Researcher: The binder, an antibody Fv, covers one face of a helix and the neighbouring loops, including the C-terminal tail, on UPF0102 protein GCM10011342_25150 from Alphaproteobacteria.

The target is: MPARLTRQQAERRGRLAESIAALLLRLKGYRILAMRYKARGGEVDIVASRAGILVFVEVKARASHEAGITAVTAQARQRIAVAAERFISHKRLHPVPACRYDLITVRHLTPRHHKNAWRAGD

The starting design, numbered sequentially along each chain, is: VH: QVQLVQSGAELKKPGSSVKVSCKASGYTSTNYYINWVKQAPGQGLEWIGRIRPKTEFAHYNQDFKDKATLTVDKSTNTAYMELSSLRSEDTAVYYCARSKKGTLGDWGQGTLVTVSS VL: DIQMTQSPSTLSASVGDRVTITCKASENIEKYLSWYQQKPGKAPKLLIYGASKLQTGVPSRFSGSGSGTDFTLTISSLQPDDFATYYCGQNAFNNETFGQGTKVEVK

Predicted complex (target, then binder):
């Protein structure tokens, strides 16, 4: 295993990864609607939209993209789904828009975008 | 292990409403979707919608948005589907099903709703 | 909405036959495809999820394949318990939709 990061180093790495992910999404034509969205019972790193699709994005910075993929646990996916539902309710979006859950993994500042990485209901 | 037990068959007149229940046992989490599926006699499966008990967030098939209302009672682990303004084409077996890994993994036994003059 | 088309609608087969049922999506649904079995008077039962992953307790003679728009359910050697109606279902986006069903019956 790689050496364990200090709390400060892990937070800086996470903030940088989120900035990289947000930039990638904007370059792909997404509009960023929220960053670090928190709601009762859940949170999600980025809320974005493009072409009428609402996208909830989790960002994982790890030593490999594979490690980033496995870092998104079932519990984390459930918390992201709760955050998504509360976002839709809070914004009073009717009808419920088409939704997607994406993962962006970041390895050494290199992002990889995994579209439709899971479905709500795990 | 996980059981979904639905309320009994209903015989209804056109224009009335019906409320079907789906009680979950064998787990205590309110964080999974409960889905509702219609199967008319001799026909296939049609998804009505789903609700997450924890958030009470309901998402409907557009074809059912004016027909079905999904609710939950978290204290009893029971989901409800109310069908309004019943018509003969609403005659069907209605299933509840819990989502598992993004699919319908656990199903109730079904509730026959018959709409007859 | 995503349309799911199954083929064939009805299939006559004998015990021991290799049975293949196909499901075509009107749009790319990646691997967000499930297969269900339903017997008369009973609720549907999940067989396959994620296009190819076998649900716990389902016999290994059942297998699923495909991605994108074209999917297949295969029963390698049909058993008496396998005469039933089979449905595919997708959950890639907003609505879940099902194929119209394939009835597998005794030849």
């Amino acid at each position: 295993m790689p050496a364990r990061l200090t709390r400060q180093q892990a937070e800086r790495r996470g903030r940088l990864a989120e900035s990289i992910a947000a930039l990638l999404l904007r370059l792909k034509g997404y509009r960023i609607l929220a960053m670090r969205y928190k709601a009762r019972g859940g949170e999600v790193d980025i809320v974005a939209s493009r072409a009428g699709i609402l996208v909830f994005v989790e960002v994982k910075a790890r030593a490999s993209h594979e490690a980033g993929i496995t870092a998104v646990t079932a519990q984390a996916r459930q918390r992201i789904a709760v955050a998504a539902e509360r976002f839709i309710s809070h914004k009073r979006l009717h009808p419920v828009p088409a939704c997607r859950y994406d993962l962006i993994t970041v390895r050494h500042l290199t992002p990889r975008h995994h579209k439709n990485a899971w479905r709500a209901g795990d | 292990q996980v059981q979904l037990v639905q309320s009994g068959a209903e015989l209804k007149k056109p224009g009335s409403s019906v409320k079907v229940s789906c009680k979950a046992s064998g787990y205590t989490s309110t964080n999974y979707y409960i889905n509702w599926v219609k199967q008319a006699p001799g026909q296939g499966l049609e998804w009505i919608g789903r609700i997450r008990p924890k958030t009470e967030f309901a998402h409907y098939n557009q074809d059912f948005k004016d027909k079905a209302t999904l609710t939950v009672d978290k204290s009893t682990n029971t989901a409800y589907m109310e069908l309004s303004s019943l018509r003969s084409e609403d005659t069907a077996v209605y299933y509840c099903a819990r989502s598992k890994k993004g699919t319908l993994g656990d199903w109730g036994q079904g509730t026959l709703v018959t709409v007859s003059s | 909405d995503i349309q799911m088309t199954q083929s064939p609608s009805t299939l006559s087969a004998s015990v021991g036959d290799r049975v293949t049922i196909t499901c075509k999506a009107s749009e790319n649904i990646e691997k967000y495809l499930s297969w269900y079995q339903q017997k008369p008077g009973k609720a549907p039962k999940l067989l396959i999820y994620g296009a190819s992953k076998l649900q716990t307790g389902v016999p290994s003679r059942f297998s699923g394949s495909g991605s994108g728009t074209d999917f297949t359910l295969t029963i390698s050697s049909l058993q008496p318990d396998d005469f039933a109606t089979y449905y595919c279902g997708q959950n890639a986006f907003n609505n879940e939709t099902f194929g119209q069903g394939t009835k597998v019956e005794v030849k």

Modeller: All structures and binding changes here are computed predictions, not experimental observations. The heavy chain lies against target Q78, V82, E85, I88 and V96 and reaches the tail's tip. The light chain meets target N116 and R119.

Researcher: What about R to Y at heavy-chain position 50, with F to W at light-chain position 93?

Modeller: The predicted effect is strongly negative. Heavy-chain R50 has no stable target contact, and light-chain F93 only brushes target N116. The variant cannot be placed reliably, so the contacts offer no explanation.

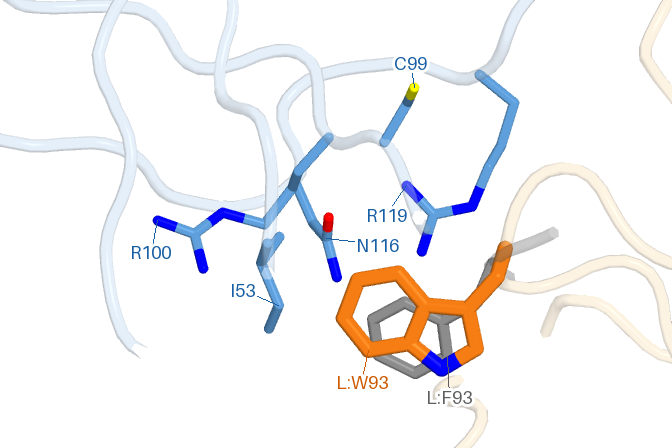
Light-chain F to W at position 93 near target N116 and R119, with the old side chain gray, the new one orange and target residues blue. The close-ups each come from a single predicted structure, whose polar contacts are dashed; only those that persist from model to model count as bonds in the text.

Researcher: And K to R at heavy-chain position 100, with N to D at light-chain position 95?

Modeller: Predicted binding is essentially unchanged. Either heavy-chain residue only grazes target G121, and neither light-chain residue holds a contact. The starting sequence remains the working design.

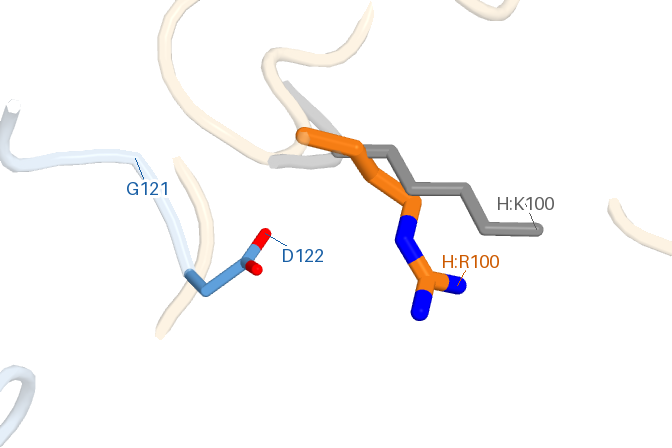
Heavy-chain K to R at position 100, with target G121 and D122.

Researcher: Take K to D at heavy-chain position 54, plus light-chain Y to S at position 32 and N to P at position 94.

Modeller: This is predicted to impair binding severely, and no dependable pose emerges. Heavy-chain K54 and light-chain N94 are marginal contacts, but light-chain Y32 rests on target N116 and R119 and hydrogen-bonds to the N116 backbone. Losing that ring is a plausible cause.

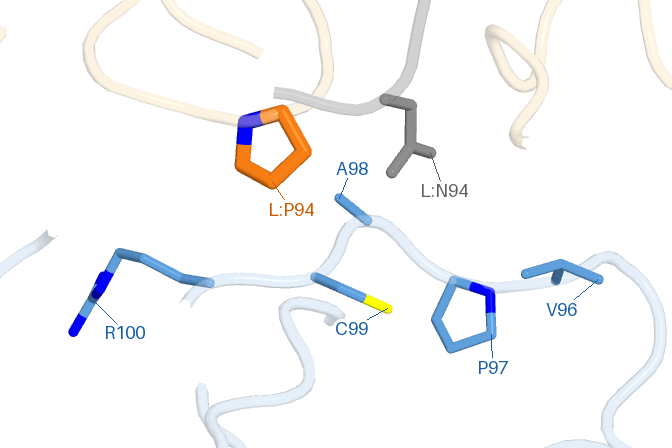
Light-chain N to P at position 94, with target P97, A98 and C99.

Researcher: What of heavy-chain Y to N at position 33 and R to T at position 50, with light-chain Y to L at position 32?

Modeller: The variant is heavily disfavored by the calculation, and its placement is uncertain. It removes both the light-chain ring and heavy-chain Y33, which hydrogen-bonds to target E85 and lies against A120 and G121. Their effects cannot be separated.

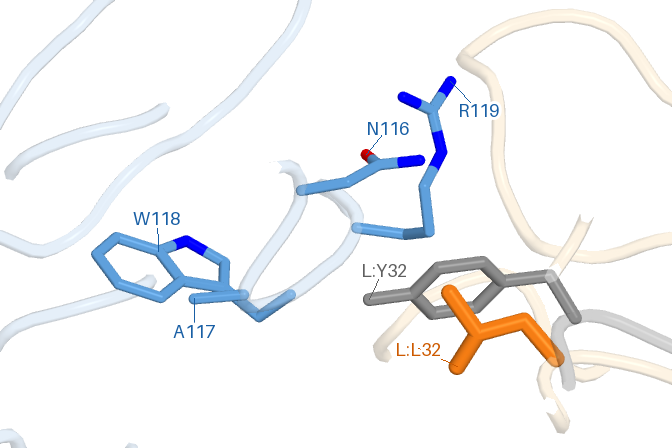
Light-chain Y to L at position 32, overlaid on the earlier pose, with target N116 through R119.

Researcher: Consider K to R at heavy-chain position 101, with light-chain E to Y at position 30 and N to D at position 94.

Modeller: Predicted binding is improved, and this becomes the working design. Light-chain Y30 packs against target N116, which the glutamate only skimmed. Light-chain D94 turns a glancing contact into packing and a hydrogen bond with the backbone of target C99. Light-chain Y32 also gains contacts with target A117 and W118. Heavy-chain R101 stays peripheral, so the light-chain mutations seem the likelier contributors.

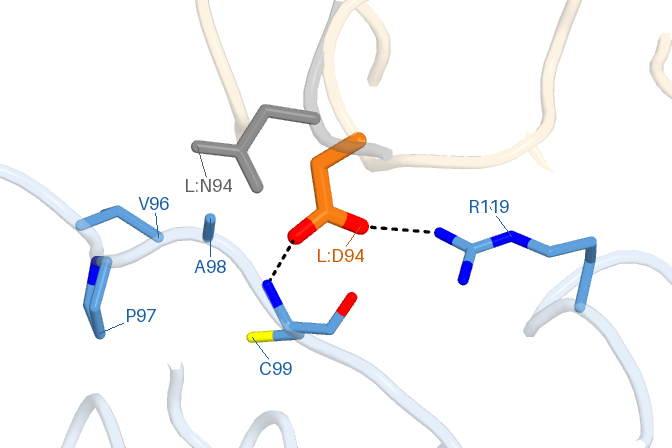
Light-chain N to D at position 94, with target V96 through C99 and R119.

Researcher: How about heavy-chain T to F at position 55 and F to W at position 57?

Modeller: Predicted binding is sharply reduced, with no trustworthy pose. Heavy-chain T55 sits against target V82 and hydrogen-bonds to E85, while heavy-chain F57 covers target E85, I88 and V96. Phenylalanine cannot replace that hydroxyl, and two larger side chains may crowd the helix.

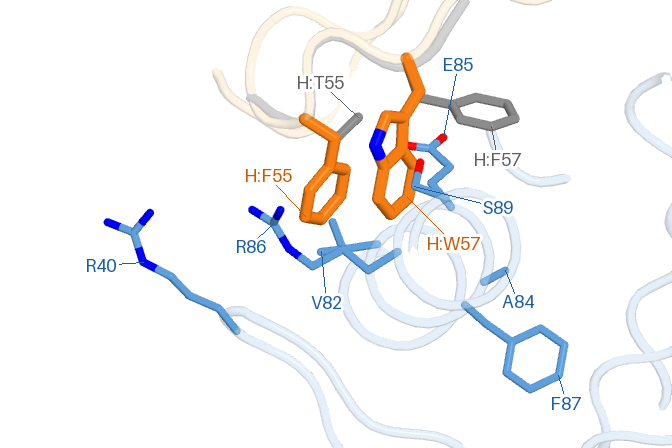
Heavy-chain T to F at position 55 and F to W at position 57, overlaid on the earlier pose, with target V82, E85 and R86.

Researcher: Suppose the light chain takes Y to F at position 30, Y to R at position 32 and D to E at position 94.

Modeller: The predicted effect is strongly negative, despite added contacts. Light-chain F30 reaches target K115, and light-chain E94 forms a salt bridge with target R119. However, light-chain R32 loses the tyrosine's hydrogen bonds to the target A117 and W118 backbone and puts positive charge beside R119. Heavy-chain R52 and T55 also lose some helix packing. These costs may outweigh the gains.

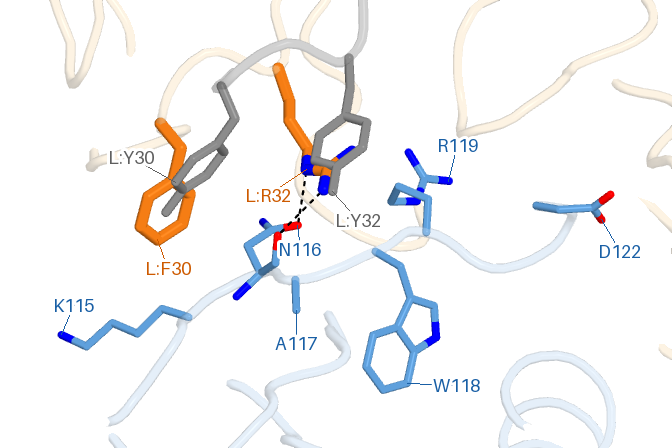
Light-chain Y to R at position 32 and Y to F at position 30, with target K115 through R119.

Researcher: And Y to L at heavy-chain position 33, with F to S at light-chain position 93?

Modeller: The pair is favored by the calculation and joins the working design. The contacts do not explain why. Heavy-chain L33 gives up the hydrogen bond to target E85 and only grazes A120 and G121, while light-chain S93 loses a backbone hydrogen bond to target R119. Smaller side chains might relieve crowding around the tail.

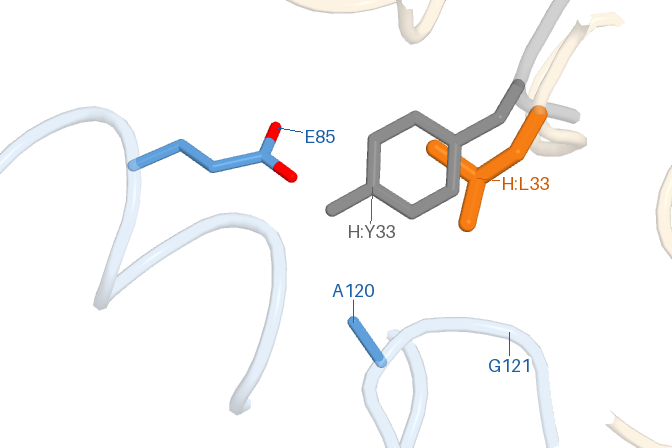
Heavy-chain Y to L at position 33, with target E85, A120 and G121.

Researcher: What happens with heavy-chain N to I at position 31 and T to E at position 55, plus light-chain Y to H at position 32?

Modeller: They are predicted to impair binding greatly, leaving the pose unresolved. Heavy-chain N31 packs against target Q78, and heavy-chain T55 donates a hydrogen bond to target E85, which a glutamate could repel. Histidine may also cover the tail less well than tyrosine.

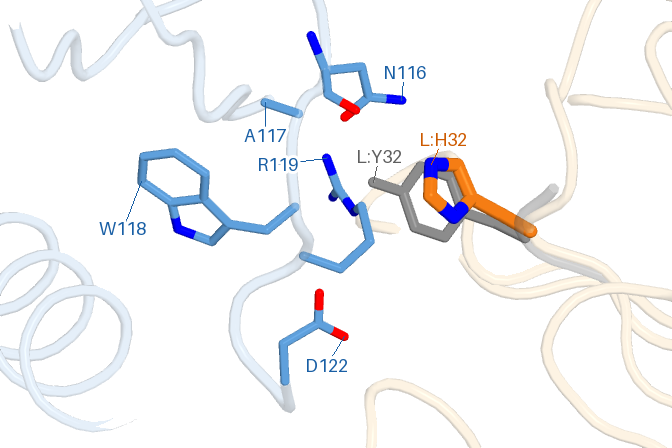
Light-chain Y to H at position 32, overlaid on the earlier pose, with target N116 through R119.

Researcher: Take F to L at heavy-chain position 57, with S to K at light-chain position 93.

Modeller: Predicted binding is much reduced, with no reliable placement. Leucine may fit target I88 and V96 less well than the flat ring, and lysine brings positive charge near target R119. Either could be responsible.

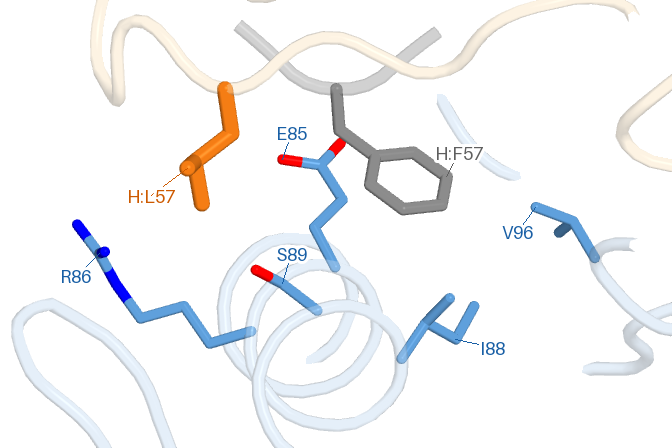
Heavy-chain F to L at position 57, with target E85, I88 and V96.

Researcher: What about light-chain Y to V at position 32, N to Q at position 91 and A to Y at position 92?

Modeller: The predicted effect is negative. Light-chain V32 keeps only the packing against target R119, and light-chain Q91 loses its backbone hydrogen bond there. Light-chain Y92 trades backbone hydrogen bonds for R119 packing and another bond to target N116. Light-chain D94 loses a salt bridge to R119 present in the working design, so the hold on the tail appears looser.

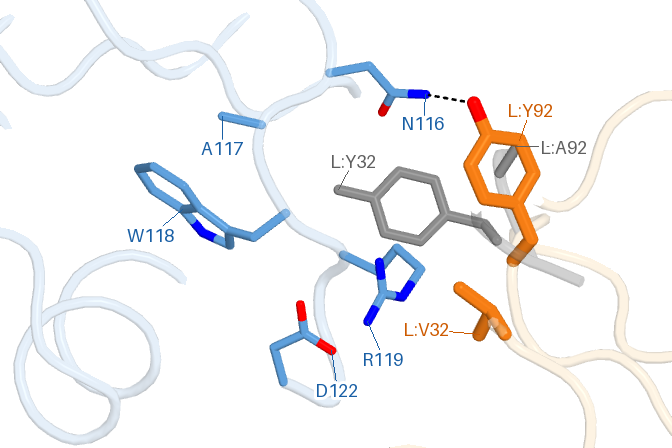
Light-chain Y to V at position 32 and A to Y at position 92, with target N116 through R119.

Researcher: And F to Y at heavy-chain position 57, with S to Q at light-chain position 93?

Modeller: These are strongly disfavored by the calculation. Heavy-chain Y57 still meets target E85 and I88 but loses V96, perhaps because a hydroxyl suits that nonpolar patch poorly. Light-chain Q93, like the serine, hardly contacts target R119.

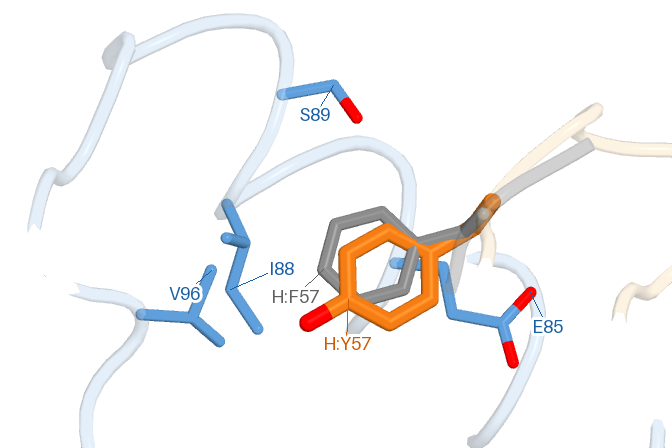
Heavy-chain F to Y at position 57, with target E85, I88, S89 and V96.

Researcher: Consider light-chain Y to F at position 32 and N to Y at position 91.

Modeller: This is predicted to improve binding, and the working design takes both mutations. Light-chain F32 loses the hydrogen bonds but still packs against target N116, W118 and R119, suggesting the ring matters more than the hydroxyl. Light-chain Y91 keeps the backbone hydrogen bond to R119 and adds packing, as suits an aromatic beside arginine. Heavy-chain L33 and S99 now press against target G121, although heavy-chain R52 loses a hydrogen bond to target A120.

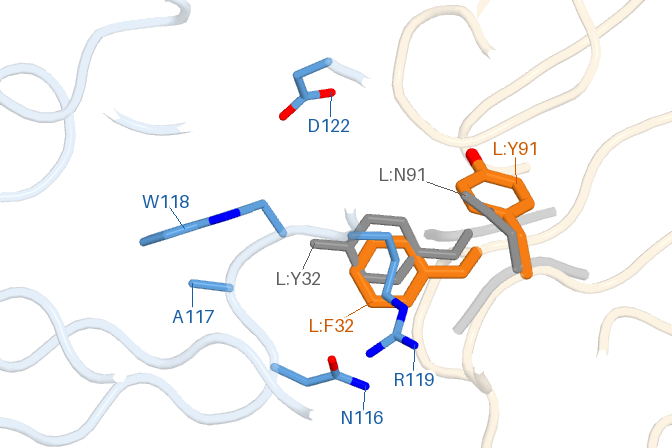
Light-chain Y to F at position 32 and N to Y at position 91, with target N116 through R119.

Researcher: What of heavy-chain R to Q at position 52 and G to R at position 102?

Modeller: Predicted binding is drastically reduced, and no convincing pose remains. Glutamine cannot keep heavy-chain R52's salt bridge with target E85. Heavy-chain G102 pairs its backbone with target G121, a close approach that arginine might obstruct.

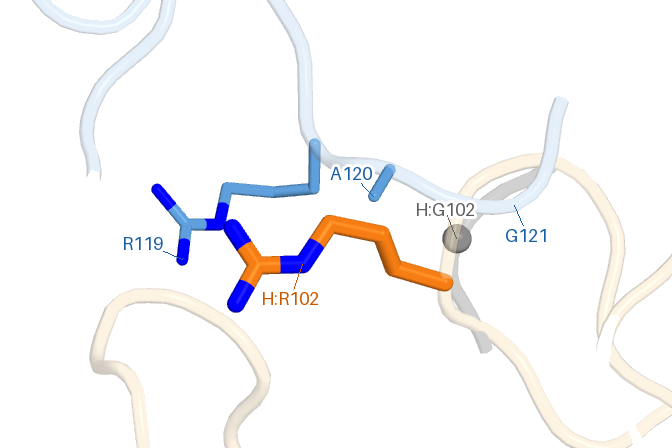
Heavy-chain G to R at position 102, overlaid on the earlier pose, with target R119, A120 and G121.

Researcher: Which design comes out best?

Modeller: The working design with heavy-chain L33 and R101 and light-chain Y30, F32, Y91, S93 and D94. Its predicted binding is greatly improved over the start, and its modelled interface is confident.

Its sequence is: VH: QVQLVQSGAELKKPGSSVKVSCKASGYTSTNYLINWVKQAPGQGLEWIGRIRPKTEFAHYNQDFKDKATLTVDKSTNTAYMELSSLRSEDTAVYYCARSKRGTLGDWGQGTLVTVSS VL: DIQMTQSPSTLSASVGDRVTITCKASENIYKFLSWYQQKPGKAPKLLIYGASKLQTGVPSRFSGSGSGTDFTLTISSLQPDDFATYYCGQYASDNETFGQGTKVEVK

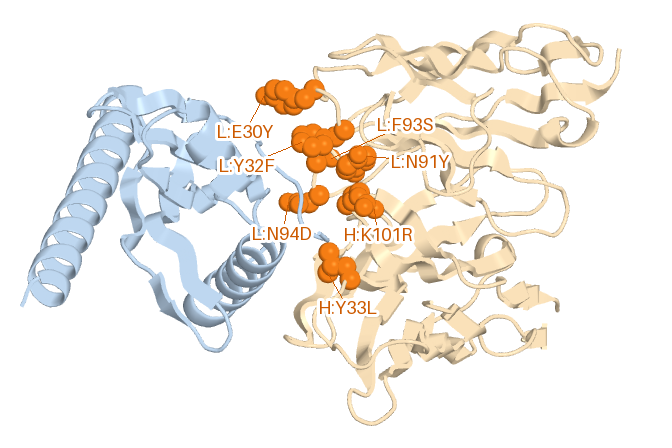
The final complex, with the target pale blue, the binder pale orange and side chains that differ from the start as orange spheres.

Researcher: What does this target want from a binder?

Modeller: The mutations came in groups, so individual preferences are inferences. On the helix side, the predictions favor heavy-chain R52 and T55 as charged and hydroxyl partners for target E85, and heavy-chain F57 over nonpolar I88 and V96.

Along the tail, they favor six-membered aromatic rings at light-chain positions 30, 32 and 91, against target N116, W118 and R119. Light-chain D94 links the target C99 backbone and R119, while heavy-chain R101 and G102 pair with the target G121 backbone. Leucine at heavy-chain position 33 and a small serine at light-chain position 93 complete the fit.

The predictions argue against removing E85's remaining partners, replacing heavy-chain F57, adding bulk at heavy-chain positions 55 and 102, or putting small, aliphatic or basic side chains at light-chain position 32.